The target is a bacterial carboxymuconolactone decarboxylase-like domain-containing protein: MSFIDTPDRHAYALYIRPLLFLLRRKTGHLSEAVRLWGRVPSAFLGFLWMWRSLDRRASPVDARLRALIRTRISQLDVCAFCIDLNGSRALELGVAQDKLLALAGFAGSPLFDEAEKAALTFAETITITGRKVDAGLMARLKQHYSDDAIVELAALIAHQNLSAKFNGALGVQL

The starting design is a three-helix minibinder of 65 residues: DREAERFTEEYVPDLKAYFEEEGFDASPAKLERVRALVREALAAGMNGDISRMFLTLFDLFDAVR

Modelled complex:
């Protein structure tokens, strides 16, 4: 149970209520994260719009890699809800289960290619406190990704950290 | 329209009273505009038109603040 009580449905701002209703219809309930985000409704809309923008079909970053990155960040930030959501998405996109299970050890796994390893190292470097992206890592990324794709990767990684850190700060459970 | 009726019953049973309590413009024209935006957001979301749903929610945000 989260640290913050869920307000009555009539306490939410009117303009977010259609979204809350639709999310409830889709999943059968409102998760703790949604109930908390609803307290900052314009930020919630922006957060969801950003998620959709980063997950767009025209993204220069492959959808399977995006889901793997989000899952790895979820593991590092110890967000069980995020792990389940993003891991399930990776499976839906066709990531093999053995590859998903090997994700925490990606650096030494033959199931990940060098482009994937570079992007996952970037995700870990940004996520783990005390690590800094240096010129060597950036050179490694540039071997595999355009400048636009690297910027997309940075935005994706920051966005998933925002989600996981929001949940952790407020005690969101599964 | 069943989902729109269910939404109204659960979330906004009396839109005019809500607007009056909040100090918003409760004129018939404003209320009808807001009702139309709510219907459009719900329809877009239920039909999977997620971009239109979000754009409509942003319009609704502007209309009620």
């Amino acid at each position: 149970m989260s640290f913050i009580d869920t307000p009555d449905r009539h306490a939410y701002a009117l303009y977010i209520r259609p979204l809350l209703f639709l999310l409830r219809r889709k999943t059968g309930h409102l998760s703790e994260a949604v109930r908390l985000w609803g307290r900052v409704p314009s930020a919630f809309l922006g957060f969801l719009w950003m998620w959709r923008s980063l997950d767009r079909r025209a993204s220069p970053v492959d959808a399977r890699l995006r889901a793997l990155i989000r899952t790895r960040i979820s593991q590092l930030d110890v967000c069980a809800f995020c792990i389940d959501l993003n891991g399930s998405r990776a499976l839906e996109l066709g990531v093999a289960q053995d590859k998903l299970l090997a994700l925490a050890g990606f650096a030494g796994s033959p199931l990940f290619d060098e482009a994937e390893k570079a992007a996952l190292t970037f995700a870990e470097t940004i996520t783990i406190t005390g690590r800094k992206v240096d010129a060597g890592l950036m050179a490694r990324l540039k071997q595999h990704y355009s400048d636009d794709a690297i910027v997309e990767l940075a935005a994706l990684i920051a966005h998933q950290n925002l989600s996981a850190k929001f949940n952790g700060a407020l005690g969101v459970q599964l | 329209d069943r989902e729109a009726e269910r939404f109204t019953e659960e979330y906004v049973p009396d839109l005019k009273a809500y607007f009056e309590e909040e100090g918003f413009d409760a004129s018939p024209a404003k209320l009808e505009r807001v009702r139309a935006l709510v219907r459009e957001a719900l329809a877009a979301g239920m039909n999977g038109d997620i971009s239109r749903m979000f754009l409509t929610l942003f319009d609704l945000f502007d209309a009620v603040r």

The site is helical and largely hydrophobic. One stretch of the target presents L14, Y15, P18, L19, F21 and L22 alongside the charged R17 and R25, and another presents S42, L45, G46, L48, W49 and R52. Every structure and outcome here is a prediction, with no binding experiment behind it. Each step makes one or two substitutions in the parent, the best binder so far.

## Step 1: E3D+E10P

What does E3D+E10P do in helix 1? It leaves the score about level, and the parent stays. Salt bridges to target R25 and R9 disappear and the binder shifts, putting D3 near the like-charged target D8 and P10 against target R17, P18 and F21. The new packing may offset the lost charge pairs.

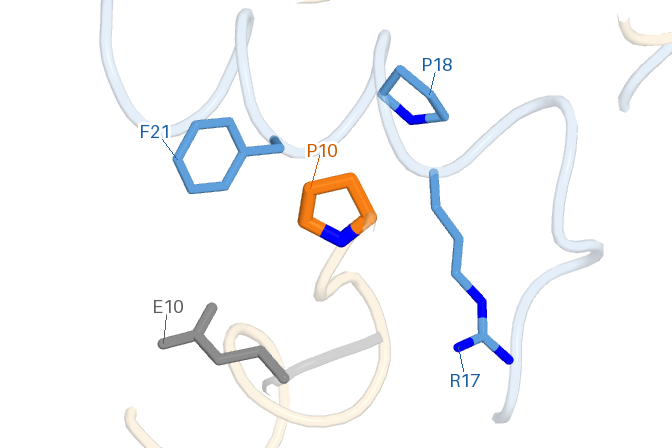
E10P by target R17, P18 and F21 (blue), old side chain gray and new orange, with the old binder laid onto the new pose. The close-ups each come from a single predicted structure, whose polar contacts are dashed; the text counts only contacts that most of the models share.

## Step 2: L60K

How does L60K fare in helix 3? It brings a large predicted loss. L60 rests on target Y15, whereas the lysine variant cannot be placed reliably on the target. A charge is probably costly in this hydrophobic spot.

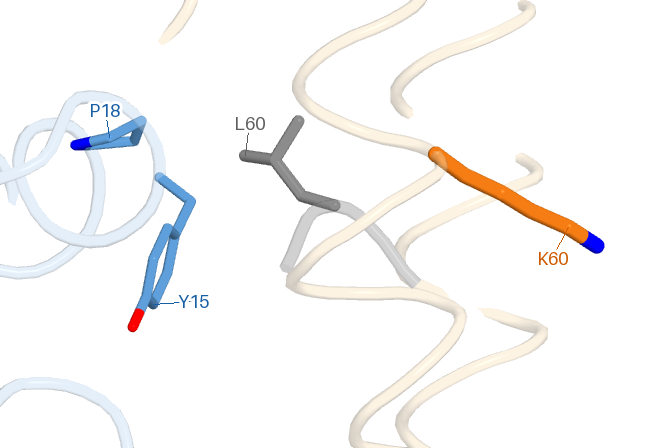
L60K beside target Y15 and P18.

## Step 3: A41L

What follows when A41L enlarges a helix 2 side chain? The variant is inferior by the score. Alanine only grazes target P18 and L22, while leucine presses on both, and helix 1 contacts rearrange. There may be too little room for the added bulk.

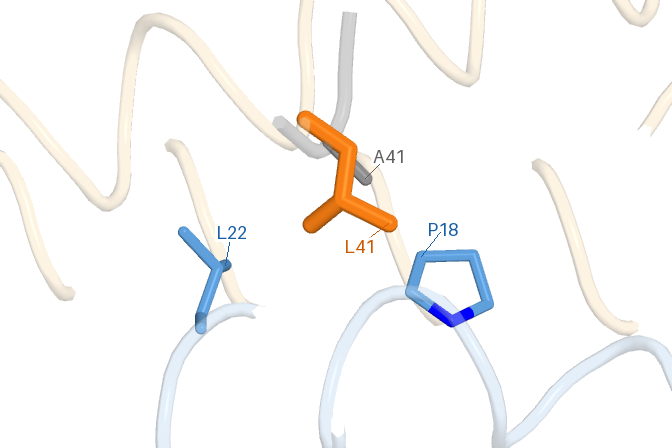
A41L with target P18 and L22.

## Step 4: F54N

And F54N, which trades a ring for an amide in helix 3? This is a predicted loss. Phenylalanine spans target L45, L48, W49 and R52, but asparagine reaches only W49. A short polar group likely leaves this patch poorly covered.

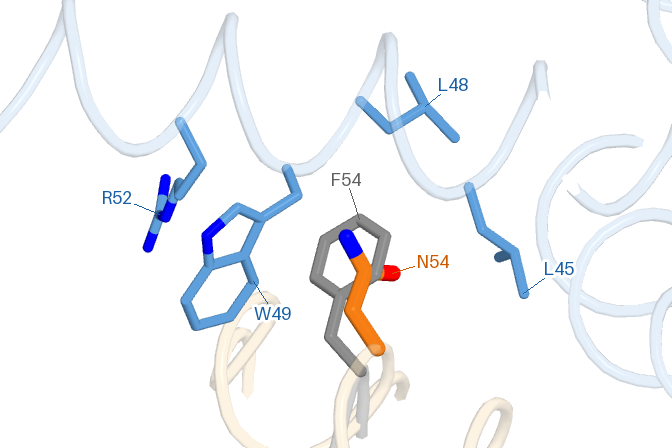
F54N among target L45, L48, W49 and R52.

## Step 5: Y11F+V34R

What comes of changing helices 1 and 2 with Y11F+V34R? The pair is far inferior by the score. Y11 touches target R9, R17 and F21, with a backbone hydrogen bond to R17; F11 lies on target L14 and R17 without that bond. V34 skims target L14, and R34 finds no stable partner. Neither substitution is tested alone, so the cause stays open.

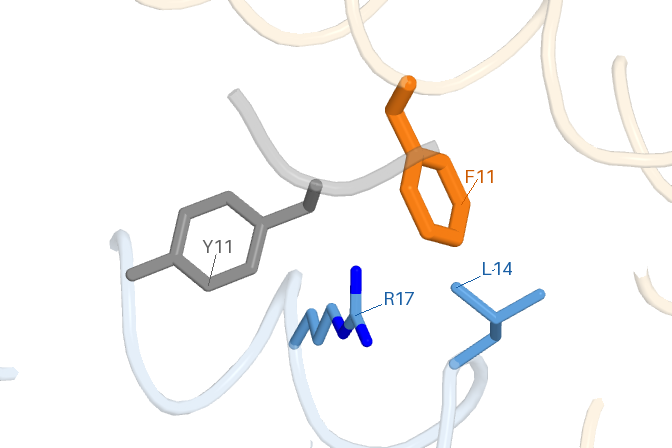
Y11F near target L14 and R17, with the old binder laid onto the new pose.

## Step 6: Y18V+A41W

What if Y18V+A41W shrinks one side chain and enlarges another? A large predicted loss follows. In the parent, Y18 lies against target L14 and hydrogen-bonds to its backbone; the variant has no dependable binding geometry. Crowding by tryptophan would fit step 3, though removing the tyrosine may matter too.

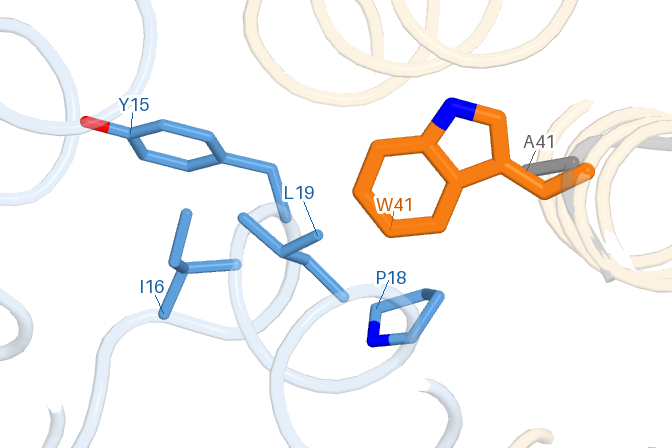
A41W by target Y15, I16, P18 and L19, with the variant laid onto the parent's pose.

## Step 7: Y11E

How does helix 1 take Y11E? The score hardly moves. Glutamate gives up packing against target R9 and R17 but keeps the F21 contact and the backbone hydrogen bond to R17. The aromatic ring seems dispensable in this parent.

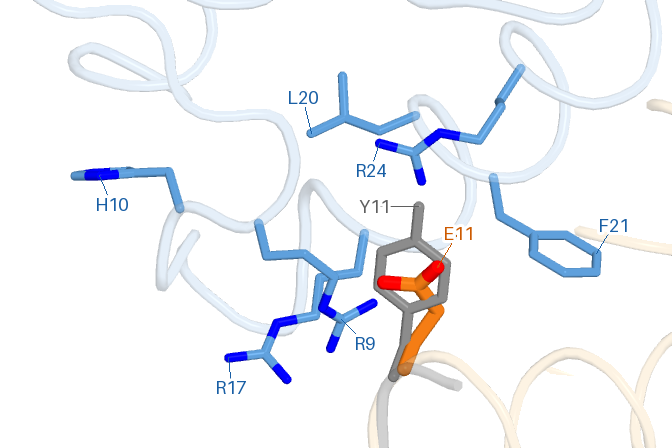
Y11E with target R9, R17, F21 and their neighbors.

## Step 8: L57I

Does L57I, which moves a branch point in helix 3, matter? It makes no clear predicted difference. The side chain still meets target L45 and exchanges target P18 for Y15, apparently an even hydrophobic trade.

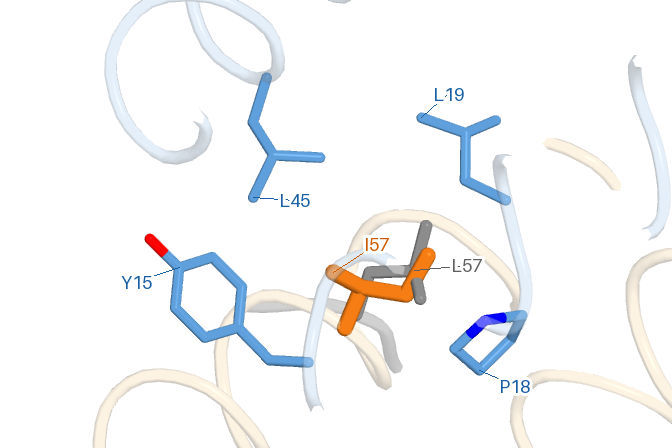
L57I amid target Y15, P18, L19 and L45.

## Step 9: M46A

What does trimming helix 2 with M46A do? The variant roughly ties with the parent. Both side chains only brush target L22, so there is presumably little to lose.

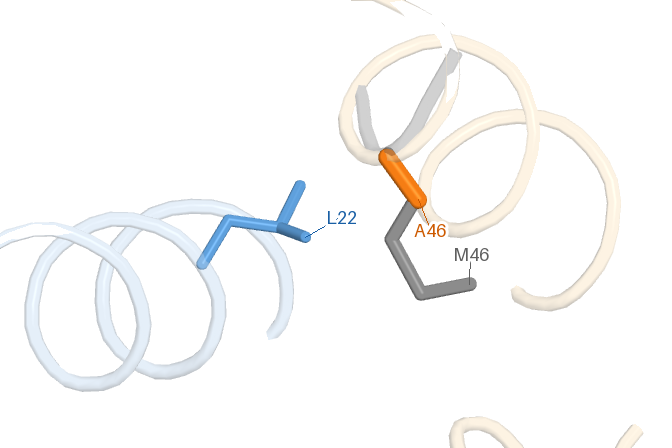
M46A next to target L22.

## Step 10: F61K

What happens when F61K puts a charge in helix 3? The result is a large predicted gain, and this variant becomes the parent. Lysine keeps the contact with target Y15 and drops the one with S42. Elsewhere, binder V38 settles on target P18, and binder M46 on target R25. Position 61 may be exposed enough to suit a charged tip, but the contacts do not explain the size of the gain.

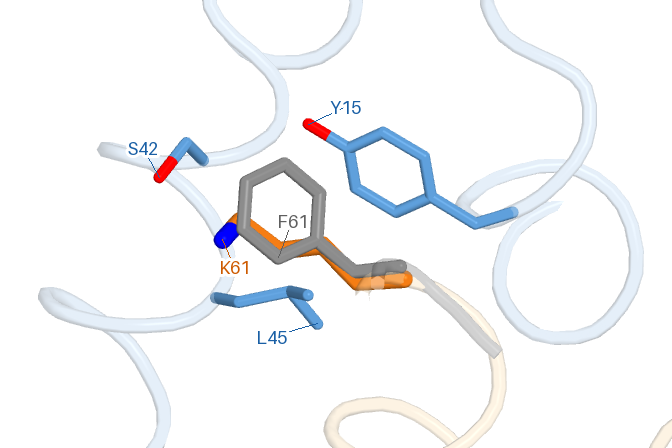
F61K with target Y15, S42 and L45.

## Step 11: I50E

Does adding an acid to helix 3 with I50E change things? The score is essentially unchanged, and I50 stays. Glutamate lies against target R52, as isoleucine does, and adds a salt bridge to it. The cost of taking both charges out of water may cancel the benefit.

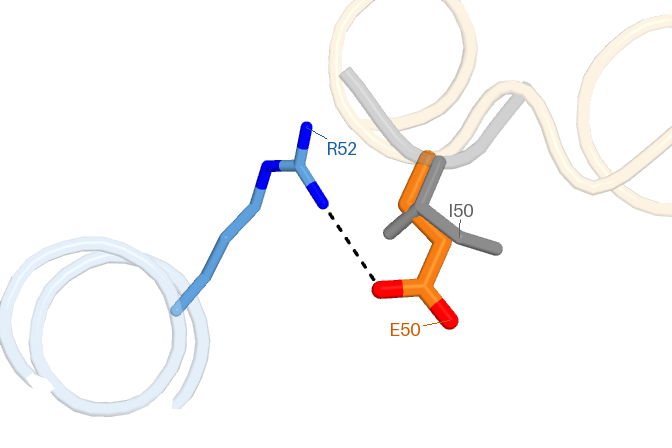
I50E beside target R52.

## Step 12: Y18Q+L60Y

How does Y18Q+L60Y, in helices 1 and 3, compare? It is inferior by the score. Q18 stays on target L14 and adds a hydrogen bond to target R17, while Y60 keeps target Y15 and P18 and also reaches L14. These extra contacts do not account for the loss, and the two effects cannot be separated.

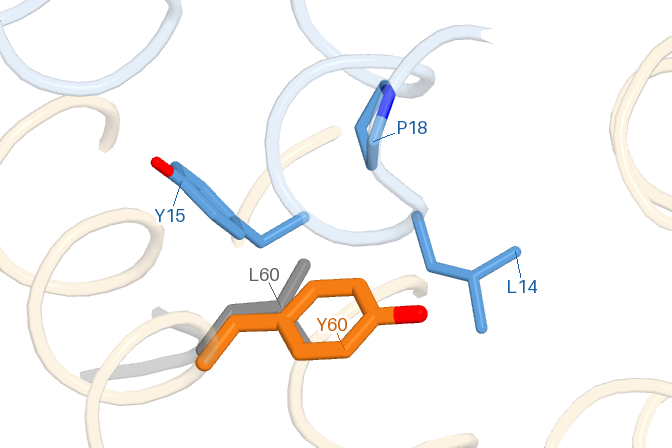
L60Y with target L14, Y15 and P18.

## Step 13: F54W

What about a larger ring, with F54W? The predicted loss is large. Tryptophan retains target L45, L48 and W49, adds L19 and hydrogen-bonds to the L45 backbone. It touches more, yet may be too bulky for helix 3 to sit comfortably.

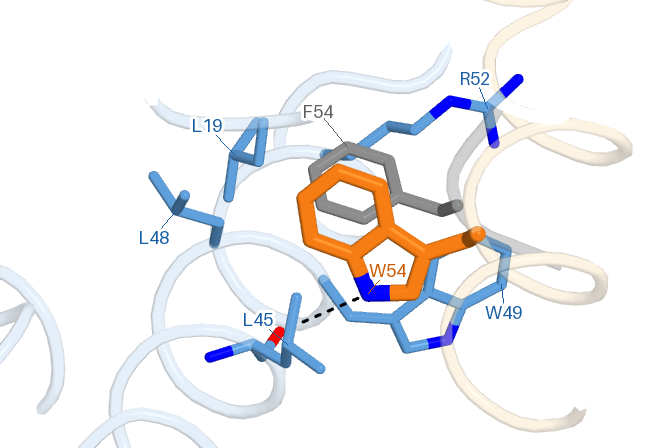
F54W among target L19, L45, L48, W49 and R52.

## Step 14: S51K

Where does S51K, in helix 3, leave the design? It scores about even with the parent and is not kept. Serine is at the edge of contact with target W49 and R52, and lysine leans on W49. The nearby positive charge of target R52 may offset that packing.

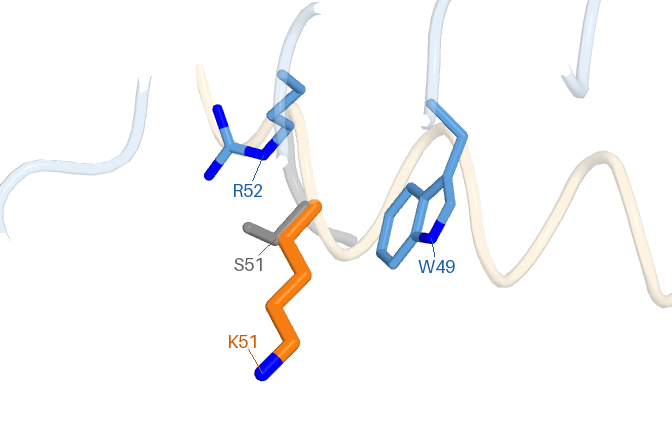
S51K near target W49 and R52.

## Step 15: M53N

What is the effect of M53N in the same helix? By the score, it is far inferior. Methionine sits against target L22, whereas asparagine scarcely reaches target L19 and L22, and binder F58 loses target W49. These leucines appear to need a longer, nonpolar partner.

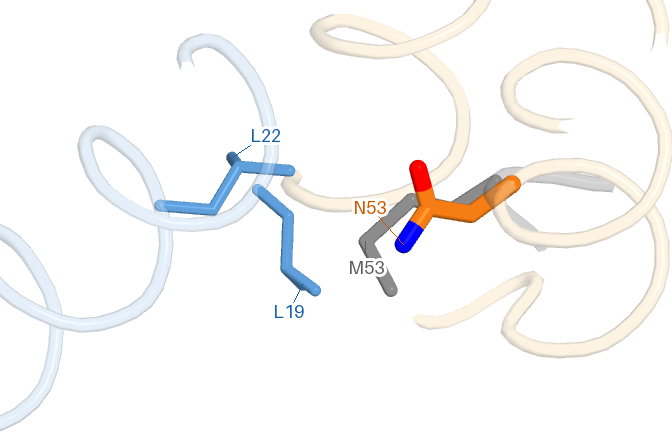
M53N with target L19 and L22.

## Step 16: L15A

How does shortening a helix 1 side chain with L15A turn out? It is superior by the score and is carried forward. Leucine makes only marginal contact with target L14, yet the smaller alanine nestles against it. Less bulk may let the helix come closer.

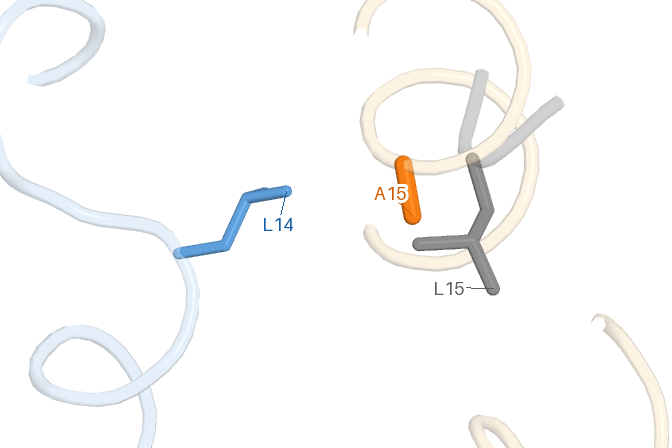
L15A next to target L14.

## Step 17: S51D+F54L

What does S51D+F54L bring to helix 3? It gives a predicted gain, and both substitutions are kept. D51 replaces serine's hydrogen bond to target R52 with a salt bridge and touches target W49. L54 keeps target L48 and W49 but releases L45, while binder L55 also reaches target W49. Charge pairing, a trimmer hydrophobic side chain or both could be responsible.

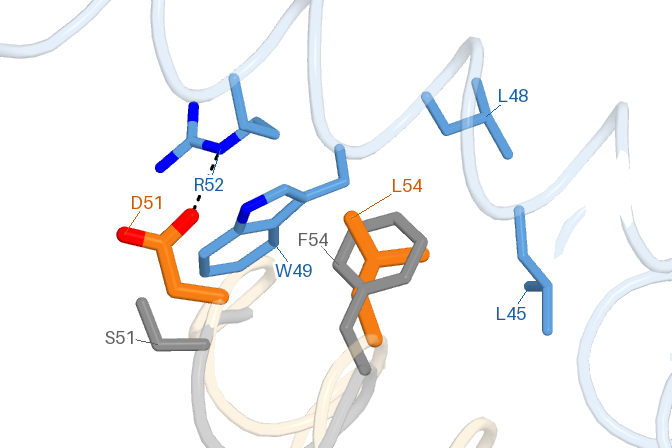
S51D+F54L with target L45, L48, W49 and R52.

## The resulting binder

The best design carries L15A+S51D+F54L+F61K and is far superior to the start by the score, with a confidently predicted interface: DREAERFTEEYVPDAKAYFEEEGFDASPAKLERVRALVREALAAGMNGDIDRMLLTLFDLKDAVR

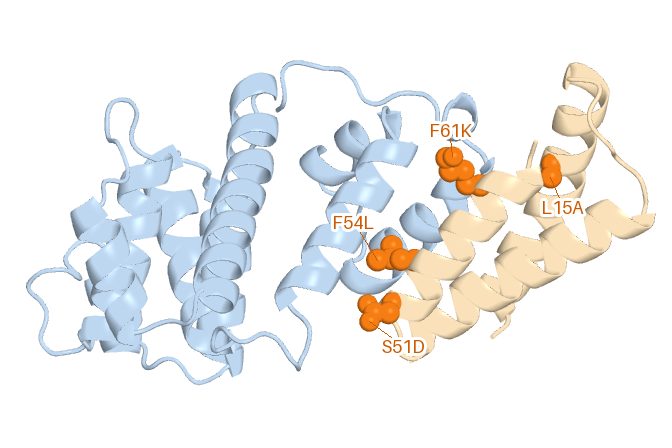
The final complex, target pale blue and binder pale orange, with side chains that differ from the start as orange spheres.

The predictions favor a binder whose helix 3 offers a hydrophobic face: M53 against target L19 and L22, leucine or phenylalanine at 54 against target L48 and W49, leucine or isoleucine at 57 against target L45, and L60 against target Y15 and P18. Binder F7 and L42 cover target P18 and F21, though neither is varied. Alanine is preferred to leucine at binder positions 15 and 41.

Around that face, the predictions favor lysine over phenylalanine at 61, beside target Y15. The best design also pairs acids with arginines: D1 and E3 with target R25, D14 with target R17, and D51 with target R52. No step shows a gain from a salt bridge alone.

They argue against asparagine at binder positions 53 and 54, lysine at 60, tryptophan at 54 and added bulk at 41. On this surface, side chains of the right size and polarity appear to count for more than extra contacts.